Tuning a nanobody against a WYL domain-containing protein

The surface this nanobody covers on its target, a WYL domain-containing protein from Pseudomonadota, is made of several strands and the loops beside them. The strands offer mostly nonpolar and aromatic side chains, while the loops are largely polar and charged.

Target sequence, possibly a single domain of the protein: MTAQLPCGAQDLLEAAIVQKRRLNLVCLNQADQQINYQHILPLDVFSREGVEWLSFMYADDHGGIRRVDINTAKILSFQAVDNRQPILQYQCS

Starting nanobody: QVQLVESGGGLVQPGRSLRLSCAASGYTIILASLAWYRQAPGKQRELVASIDFDGDTKYADSVKGRFTISRDNGKNTVYLQMNSLKPEDTAVYYCNVDDGLYWGQGTQVTVSS

The two are predicted to dock like this:
Amino acid sequence: MTAQLPCGAQDLLEAAIVQKRRLNLVCLNQADQQINYQHILPLDVFSREGVEWLSFMYADDHGGIRRVDINTAKILSFQAVDNRQPILQYQCS
Amino acid sequence: QVQLVESGGGLVQPGRSLRLSCAASGYTIILASLAWYRQAPGKQRELVASIDFDGDTKYADSVKGRFTISRDNGKNTVYLQMNSLKPEDTAVYYCNVDDGLYWGQGTQVTVSS
């Protein structure tokens, strides 16, 4: 079963933010249901009251922009959609 | 299925203008990085201009002041306004989304007397 490695994920998320790389992101919601977000733009990783958050945007199916904050402990995987080096990907083990 | 369709190329005299369009379908461009590349015969493909989702632009030195990239998110389209065209601008111009994720088929621009 999948385990979380938050420290490694944080460094990769910060790299993606600095490089403006778009990601495919898989995470869990509050009900532990898997949510897939395609082509997101990561904006920021921040801590508040001991909890680490990822803020990101994505385009919905109607051309609108959605902004979402998620607890990084709920992230299962992400990968850059581009082929630039260095390769940027994370999978919770 | 994602498609990028370029239009607006052609044969023009030096000093004239052309406007290239690239219409996307199957992909919403509102958060995308968009670019125009060009490739002349026997040369490598080179970046001409790019525009990020926030409107930030970059231009090759050879086209600064003459070319303008723009985007119309409502029409899902990216444009390249090419003014003061020179023979060295002759190339096939390609529309690009998200740093190589999707490419158009290309449109020929020829600048000749």

All structures and binding outcomes here come from computation, and none has been measured. Residues are numbered sequentially along each chain rather than by an antibody scheme. Every swap is in the nanobody, and each variant is built on the running best. At first that is the starting design, which the calculation cannot place reliably on the target.

The first variant combines S33L in CDR1 with D52S and D54S in CDR2, and predicted affinity falls. It adds a nonpolar side chain and removes two negative charges. Neither design has a trustworthy pose, so contacts cannot explain the loss.

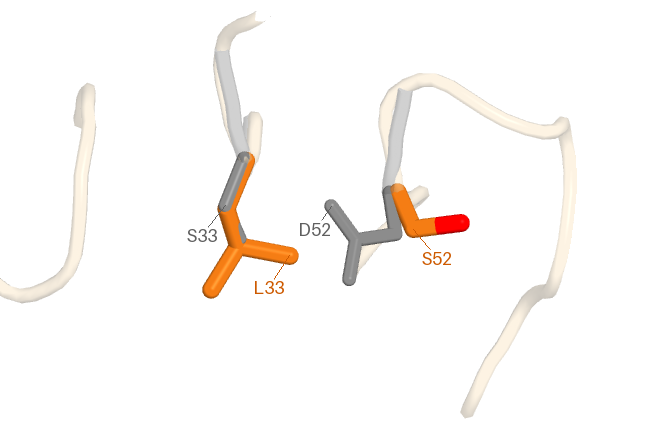
The D52S and S33L swaps, with the old binder laid onto the new pose; in close-ups old side chains are gray, new ones orange and target residues blue, though none is near enough to draw here. Dashes in these pictures mark polar contacts in a single prediction; the description keeps to bonds found in a majority of the models.

Y27R and S33T in CDR1, together with F53H in CDR2, leave predicted affinity about where it was. The added charge and the more polar ring still give no dependable placement, and the starting design stays.

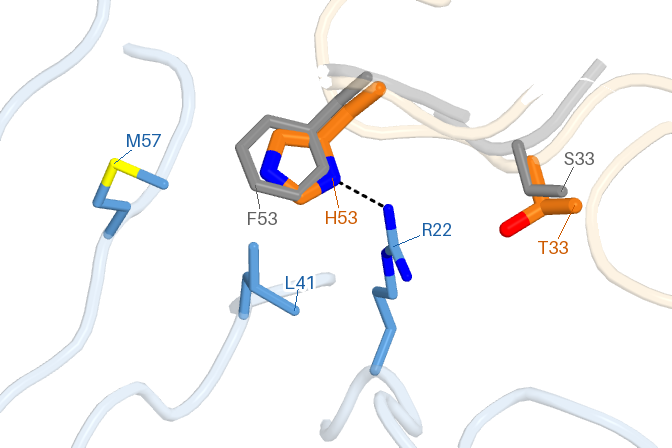
F53H and S33T, with target residues R22, L41 and M57.

Combining L31F in CDR1 with D98E and D99P in CDR3 is disfavored by the calculation. Phenylalanine adds bulk, glutamate lengthens an acid and proline restricts the backbone. With the pose still uncertain, none of them can be singled out as the cause.

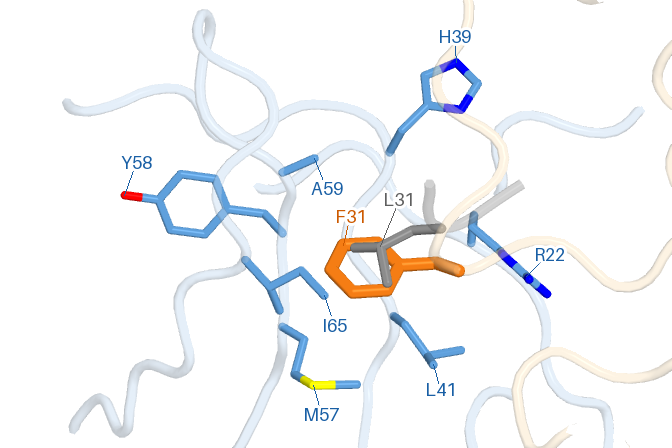
L31F among target residues including R22, L41, M57, Y58 and I65.

With Y27M alone, in CDR1, predicted affinity rises, and this variant becomes the running best. The nanobody now takes a well-defined position on the target. M27 itself only grazes the target's H39, which hardly explains the gain. Perhaps a flexible methionine is easier to accommodate than a tyrosine ring, but there is no reliable earlier pose to check that against.

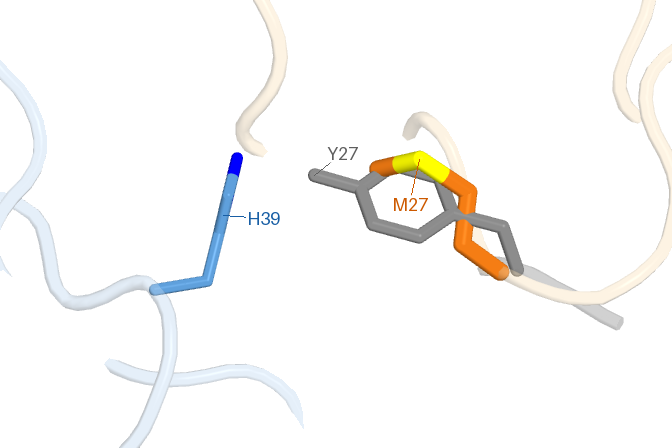
Y27M beside the target's H39.

F53L, in CDR2, is strongly disfavored. In the running best, F53 rests against L41 and M57 on the target's strands; with leucine, the complex is no longer predicted with confidence. Both side chains are hydrophobic, so this patch seems to need the reach or the flat face of the ring.

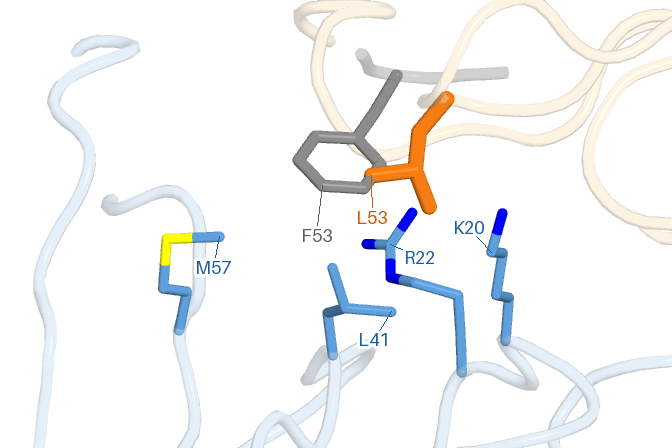
F53L with K20, R22, L41 and M57 of the target.

Predicted affinity rises sharply with S33R in CDR1, which joins M27 in the running best. Serine only brushes the target's R22, whereas arginine reaches far enough to hydrogen bond to the backbone of target Q19, though it also nears the positive charge of target R84.

The surrounding interface shifts too. The binder's L31 trades its backbone hydrogen bond to target R22 for packing against R22 and L41. The binder's D52 gives up its salt bridge with R22 to lie against target K20, and F53 leaves target M57. The gain could come from the new hydrogen bond, the rearrangement or both.

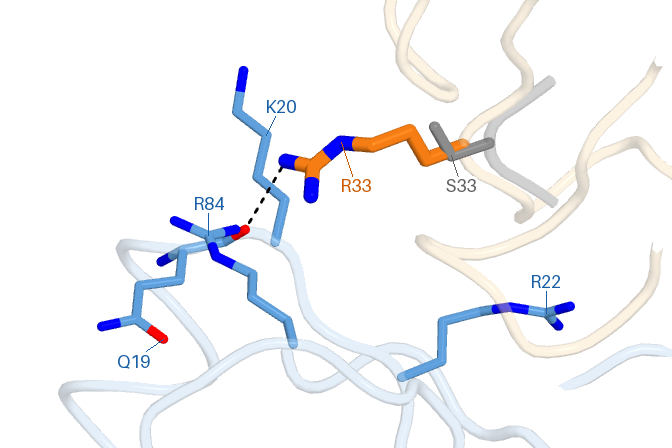
S33R with target residues Q19, K20, R22 and R84.

L31V, in CDR1, brings a large fall in predicted affinity. Leucine nestles among the target's R22, L41, M57, Y58 and I65. Valine keeps only Y58 from that set of packing partners, though its backbone hydrogen bonds to R22. Elsewhere the binder's M27 and I30 gain some packing, but D52 and F53 leave target K20, and R33 approaches the like charge of target R22. Valine is probably too short to fill the space.

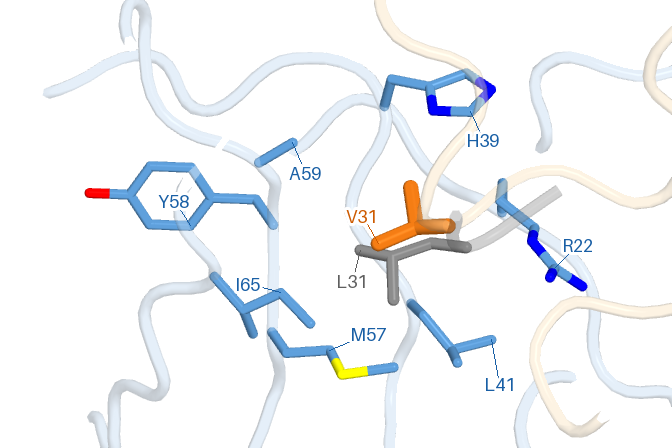
L31V, with R22, L41, M57, Y58 and I65 among the target residues drawn.

The calculation strongly disfavors F53G. Here the phenylalanine lies against the target's K20 and L41, and without it the nanobody has no reliable placement. Glycine removes the side chain and loosens the backbone, and either effect could unsettle CDR2.

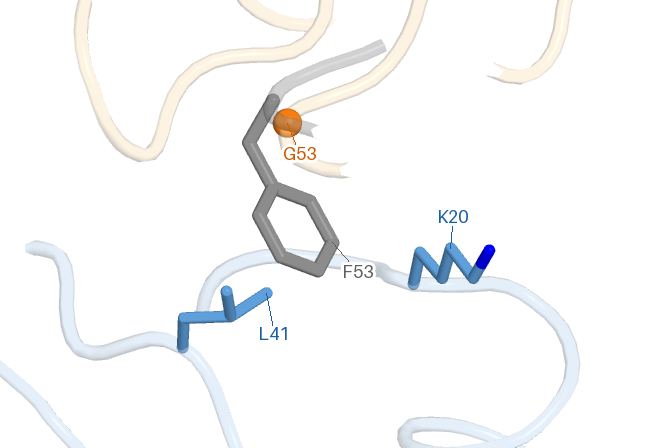
F53G next to target K20 and L41.

With A32D, in CDR1, predicted affinity falls steeply. Alanine makes only glancing contact with target R22, while aspartate hydrogen bonds to target H39. The binder's L31 and D52 return to their polar contacts with R22, but L31 stops packing against R22 and L41, and D52 leaves target K20. The new bond may not repay that lost packing and the cost of drawing a carboxylate out of water.

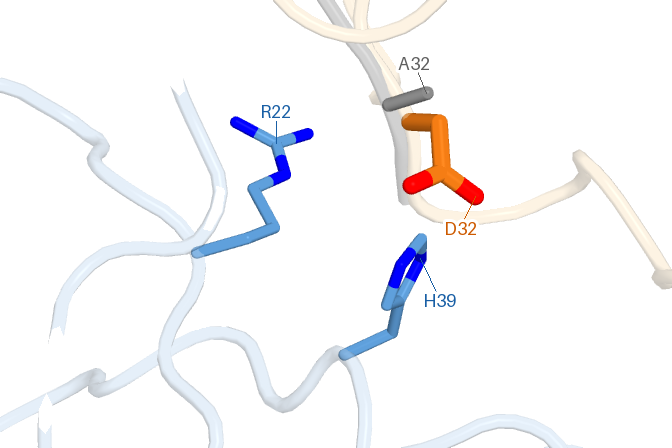
A32D with the target's R22 and H39.

L31Y is heavily disfavored. Leucine's fit against target M57, Y58, I65 and their neighbors gives way to a complex too uncertain to interpret. Tyrosine is longer, more rigid and polar at its tip. Taken with valine, it suggests a site that tolerates only a narrow range of size and shape.

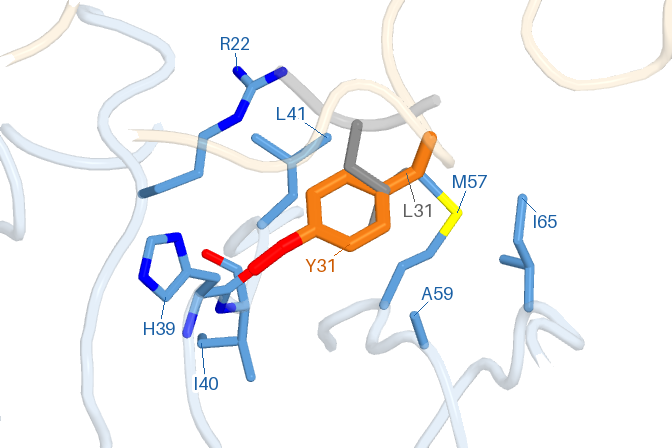
L31Y amid target residues including R22, H39, L41, M57 and I65.

D99R, in CDR3, lowers predicted affinity by a wide margin. Aspartate lies against target D82 and R84, uncomfortably near the former's negative charge, and makes a main-chain hydrogen bond with target N83. Arginine loses the D82 packing and the N83 bond, and sets its own positive charge beside R84. The binder's R33 also loses its bond to target Q19, and L31 some of its packing. Since this target loop carries both charges, reversing the sign appears to exchange one repulsion for another.

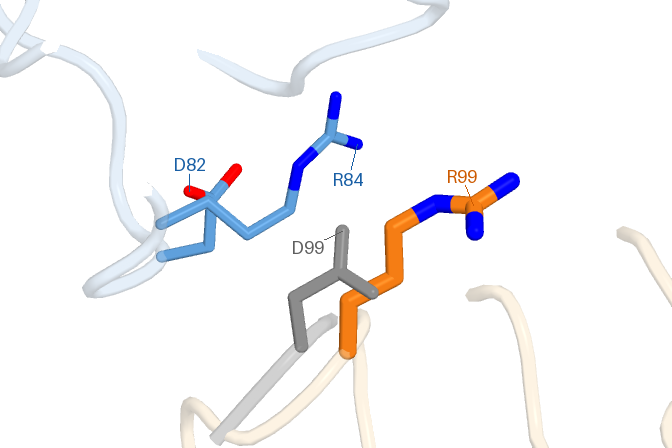
D99R alongside target D82 and R84.

A variant carrying L31W in CDR1 with D99K and L101F in CDR3 is strongly disfavored. In the running best, L31 sits on the strands, D99 on the target's D82 to R84 stretch and L101 on target V81. The variant cannot be placed with confidence. A bulky ring at 31 and a positive charge at 99 both echo earlier losses, but the three effects cannot be separated.

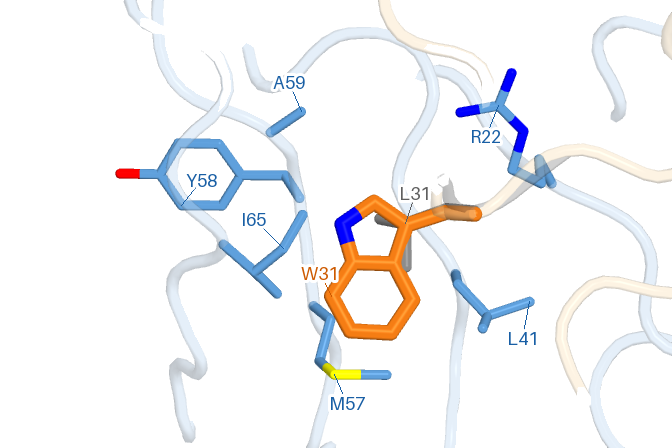
L31W, with the variant laid onto the earlier design's pose, near target R22, L41, M57, Y58, A59 and I65.

D98E, D99Y and L101W, all in CDR3, are together favored by the calculation and pass into the running best. E98 keeps aspartate's salt bridge with target R22, and its longer chain also packs against target R22, H39 and V81 and hydrogen bonds to H39. Y99 preserves the packing on target D82 and R84 and the main-chain bond with N83, without bringing a charge. W101 covers H39 as well as the V81 that leucine touched.

Further off, the binder's L31 backbone and D52 regain their polar contacts with R22, and F53 returns to target M57. L31 no longer packs against R22 and L41, and R33 releases target Q19. Each swap looks chemically sensible, but this variant alone cannot apportion the credit.

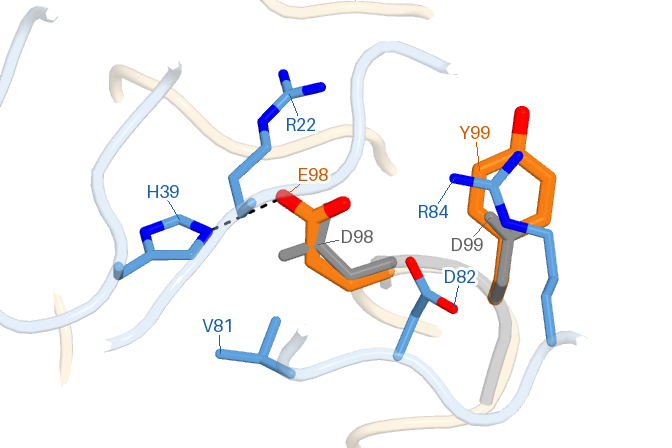
D98E and D99Y with target residues R22, H39, V81, D82 and R84.

Y99D puts the aspartate back, and predicted affinity falls sharply. D99 forms a salt bridge with target R84, but it sits near the like charge of D82 and loses tyrosine's packing there. The backbone hydrogen bonds from binder positions 99 and 100 to target N83 disappear, and the binder's R33 ends up near target R22 and R84. This reversion shows that Y99 matters in the present background, probably because a neutral ring can lie across both charges and keep the CDR3 backbone aligned.

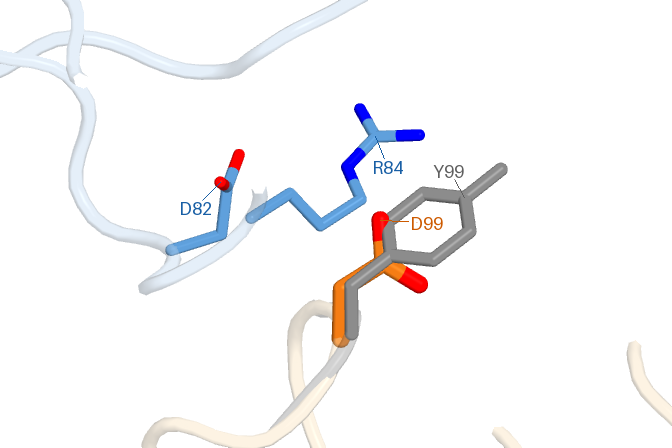
Y99D with the target's D82 and R84.

I30M, in CDR1, is disfavored. Isoleucine rests on target I65, and methionine keeps that contact while extending to G63. The contacts do not explain the loss, although a more flexible side chain may support the loop less well than a branched one.

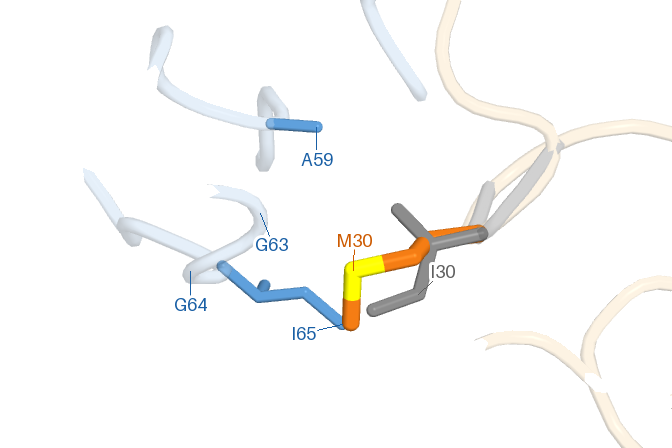
I30M near target A59, G63, G64 and I65.

Predicted affinity falls with E98T. Threonine still hydrogen bonds to target H39 and packs against H39 and V81, but it loses both the salt bridge and the packing with target R22. The likely reading is that glutamate's charge and reach toward R22 add something the other contacts do not supply.

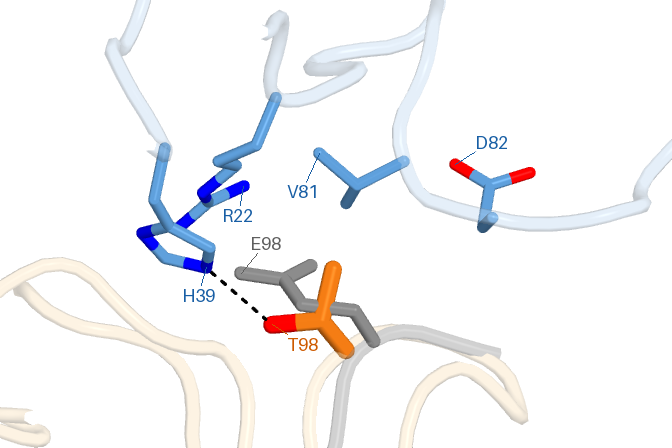
E98T with R22, H39, V81 and D82 of the target.

F53L, now made alongside R33 and the revised CDR3, is again strongly disfavored. Phenylalanine sits on target L41 and M57, and leucine once more leaves the pose unresolved. The same result in two backgrounds strengthens the inference that the ring helps seat the nanobody.

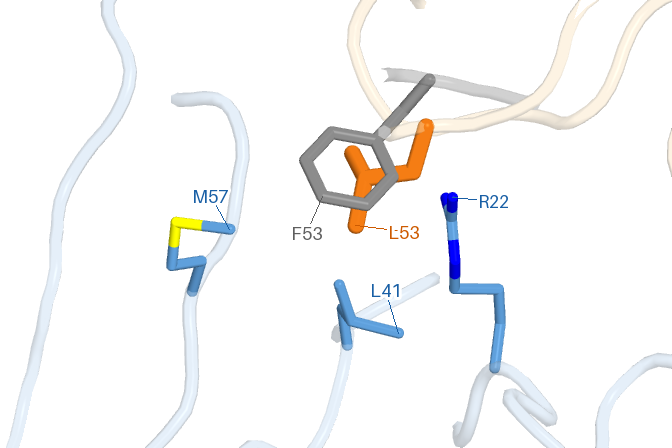
F53L beside target R22, L41 and M57.

T28I, in CDR1, makes essentially no difference to predicted affinity and is not carried forward. Threonine just reaches target A59, while isoleucine lies against A59, D61 and G63. The binder's M27 also settles onto target H39, and its D54 forms a salt bridge with target K20. These additions may be too peripheral to count; more contact evidently need not mean tighter predicted binding.

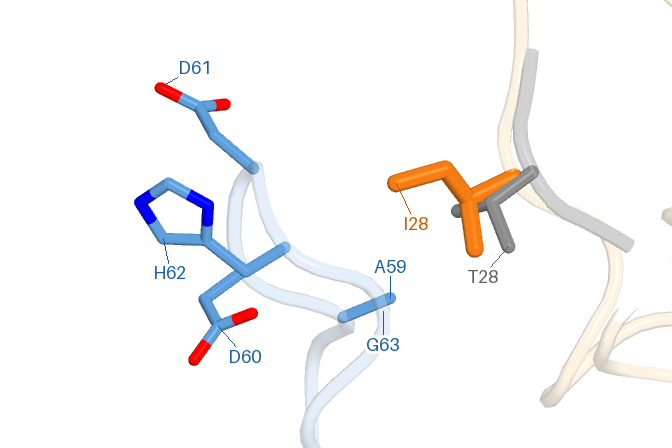
T28I along the target stretch from A59 to G63.

The best design overall carries Y27M, S33R, D98E, D99Y and L101W. Its predicted affinity is far above that of the start, and its interface is modelled with confidence.

Final nanobody: QVQLVESGGGLVQPGRSLRLSCAASGMTIILARLAWYRQAPGKQRELVASIDFDGDTKYADSVKGRFTISRDNGKNTVYLQMNSLKPEDTAVYYCNVEYGWYWGQGTQVTVSS

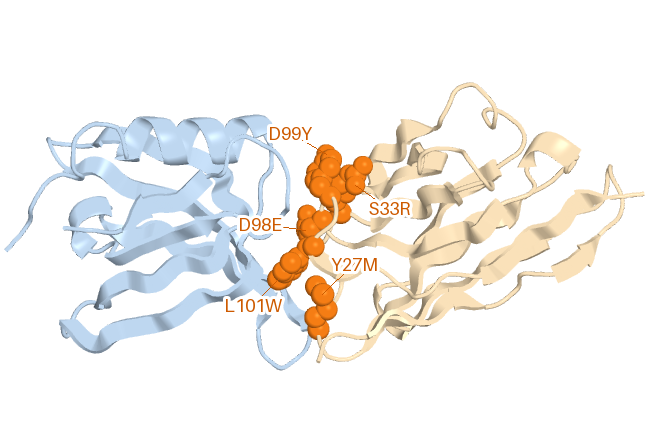
The whole final complex, with the target pale blue, the binder pale orange and the side chains that differ from the start as orange spheres.

On the target's strands, the predictions favor closely fitted hydrophobic side chains. Binder position 31 does best as leucine, lying on target M57, Y58 and I65. Position 53 prefers phenylalanine over target L41 and M57, and position 30 prefers isoleucine against I65.

Around the target's R22, the favored design supplies hydrogen-bond acceptors and negative charge: the binder's L31 backbone, D52, and a glutamate at 98 long enough to engage target H39 as well. On the target's V81 to R84 loop, the predictions favor a neutral aromatic at binder position 99, with the backbones of Y99 and G100 bonded to N83. The binder's W101 covers target H39 and V81, though its contribution is never isolated. Methionine at 27 and arginine at 33 are each favored when introduced, yet neither is among the main contacts of the final interface.

What the predictions advise against is shrinking or enlarging L31, removing the ring at 53, putting an acid at 32, trading the glutamate at 98 for a short neutral residue, and placing either charge at 99. In these models, a new hydrogen bond or salt bridge can accompany a large loss when the packing and backbone contacts around it are disturbed.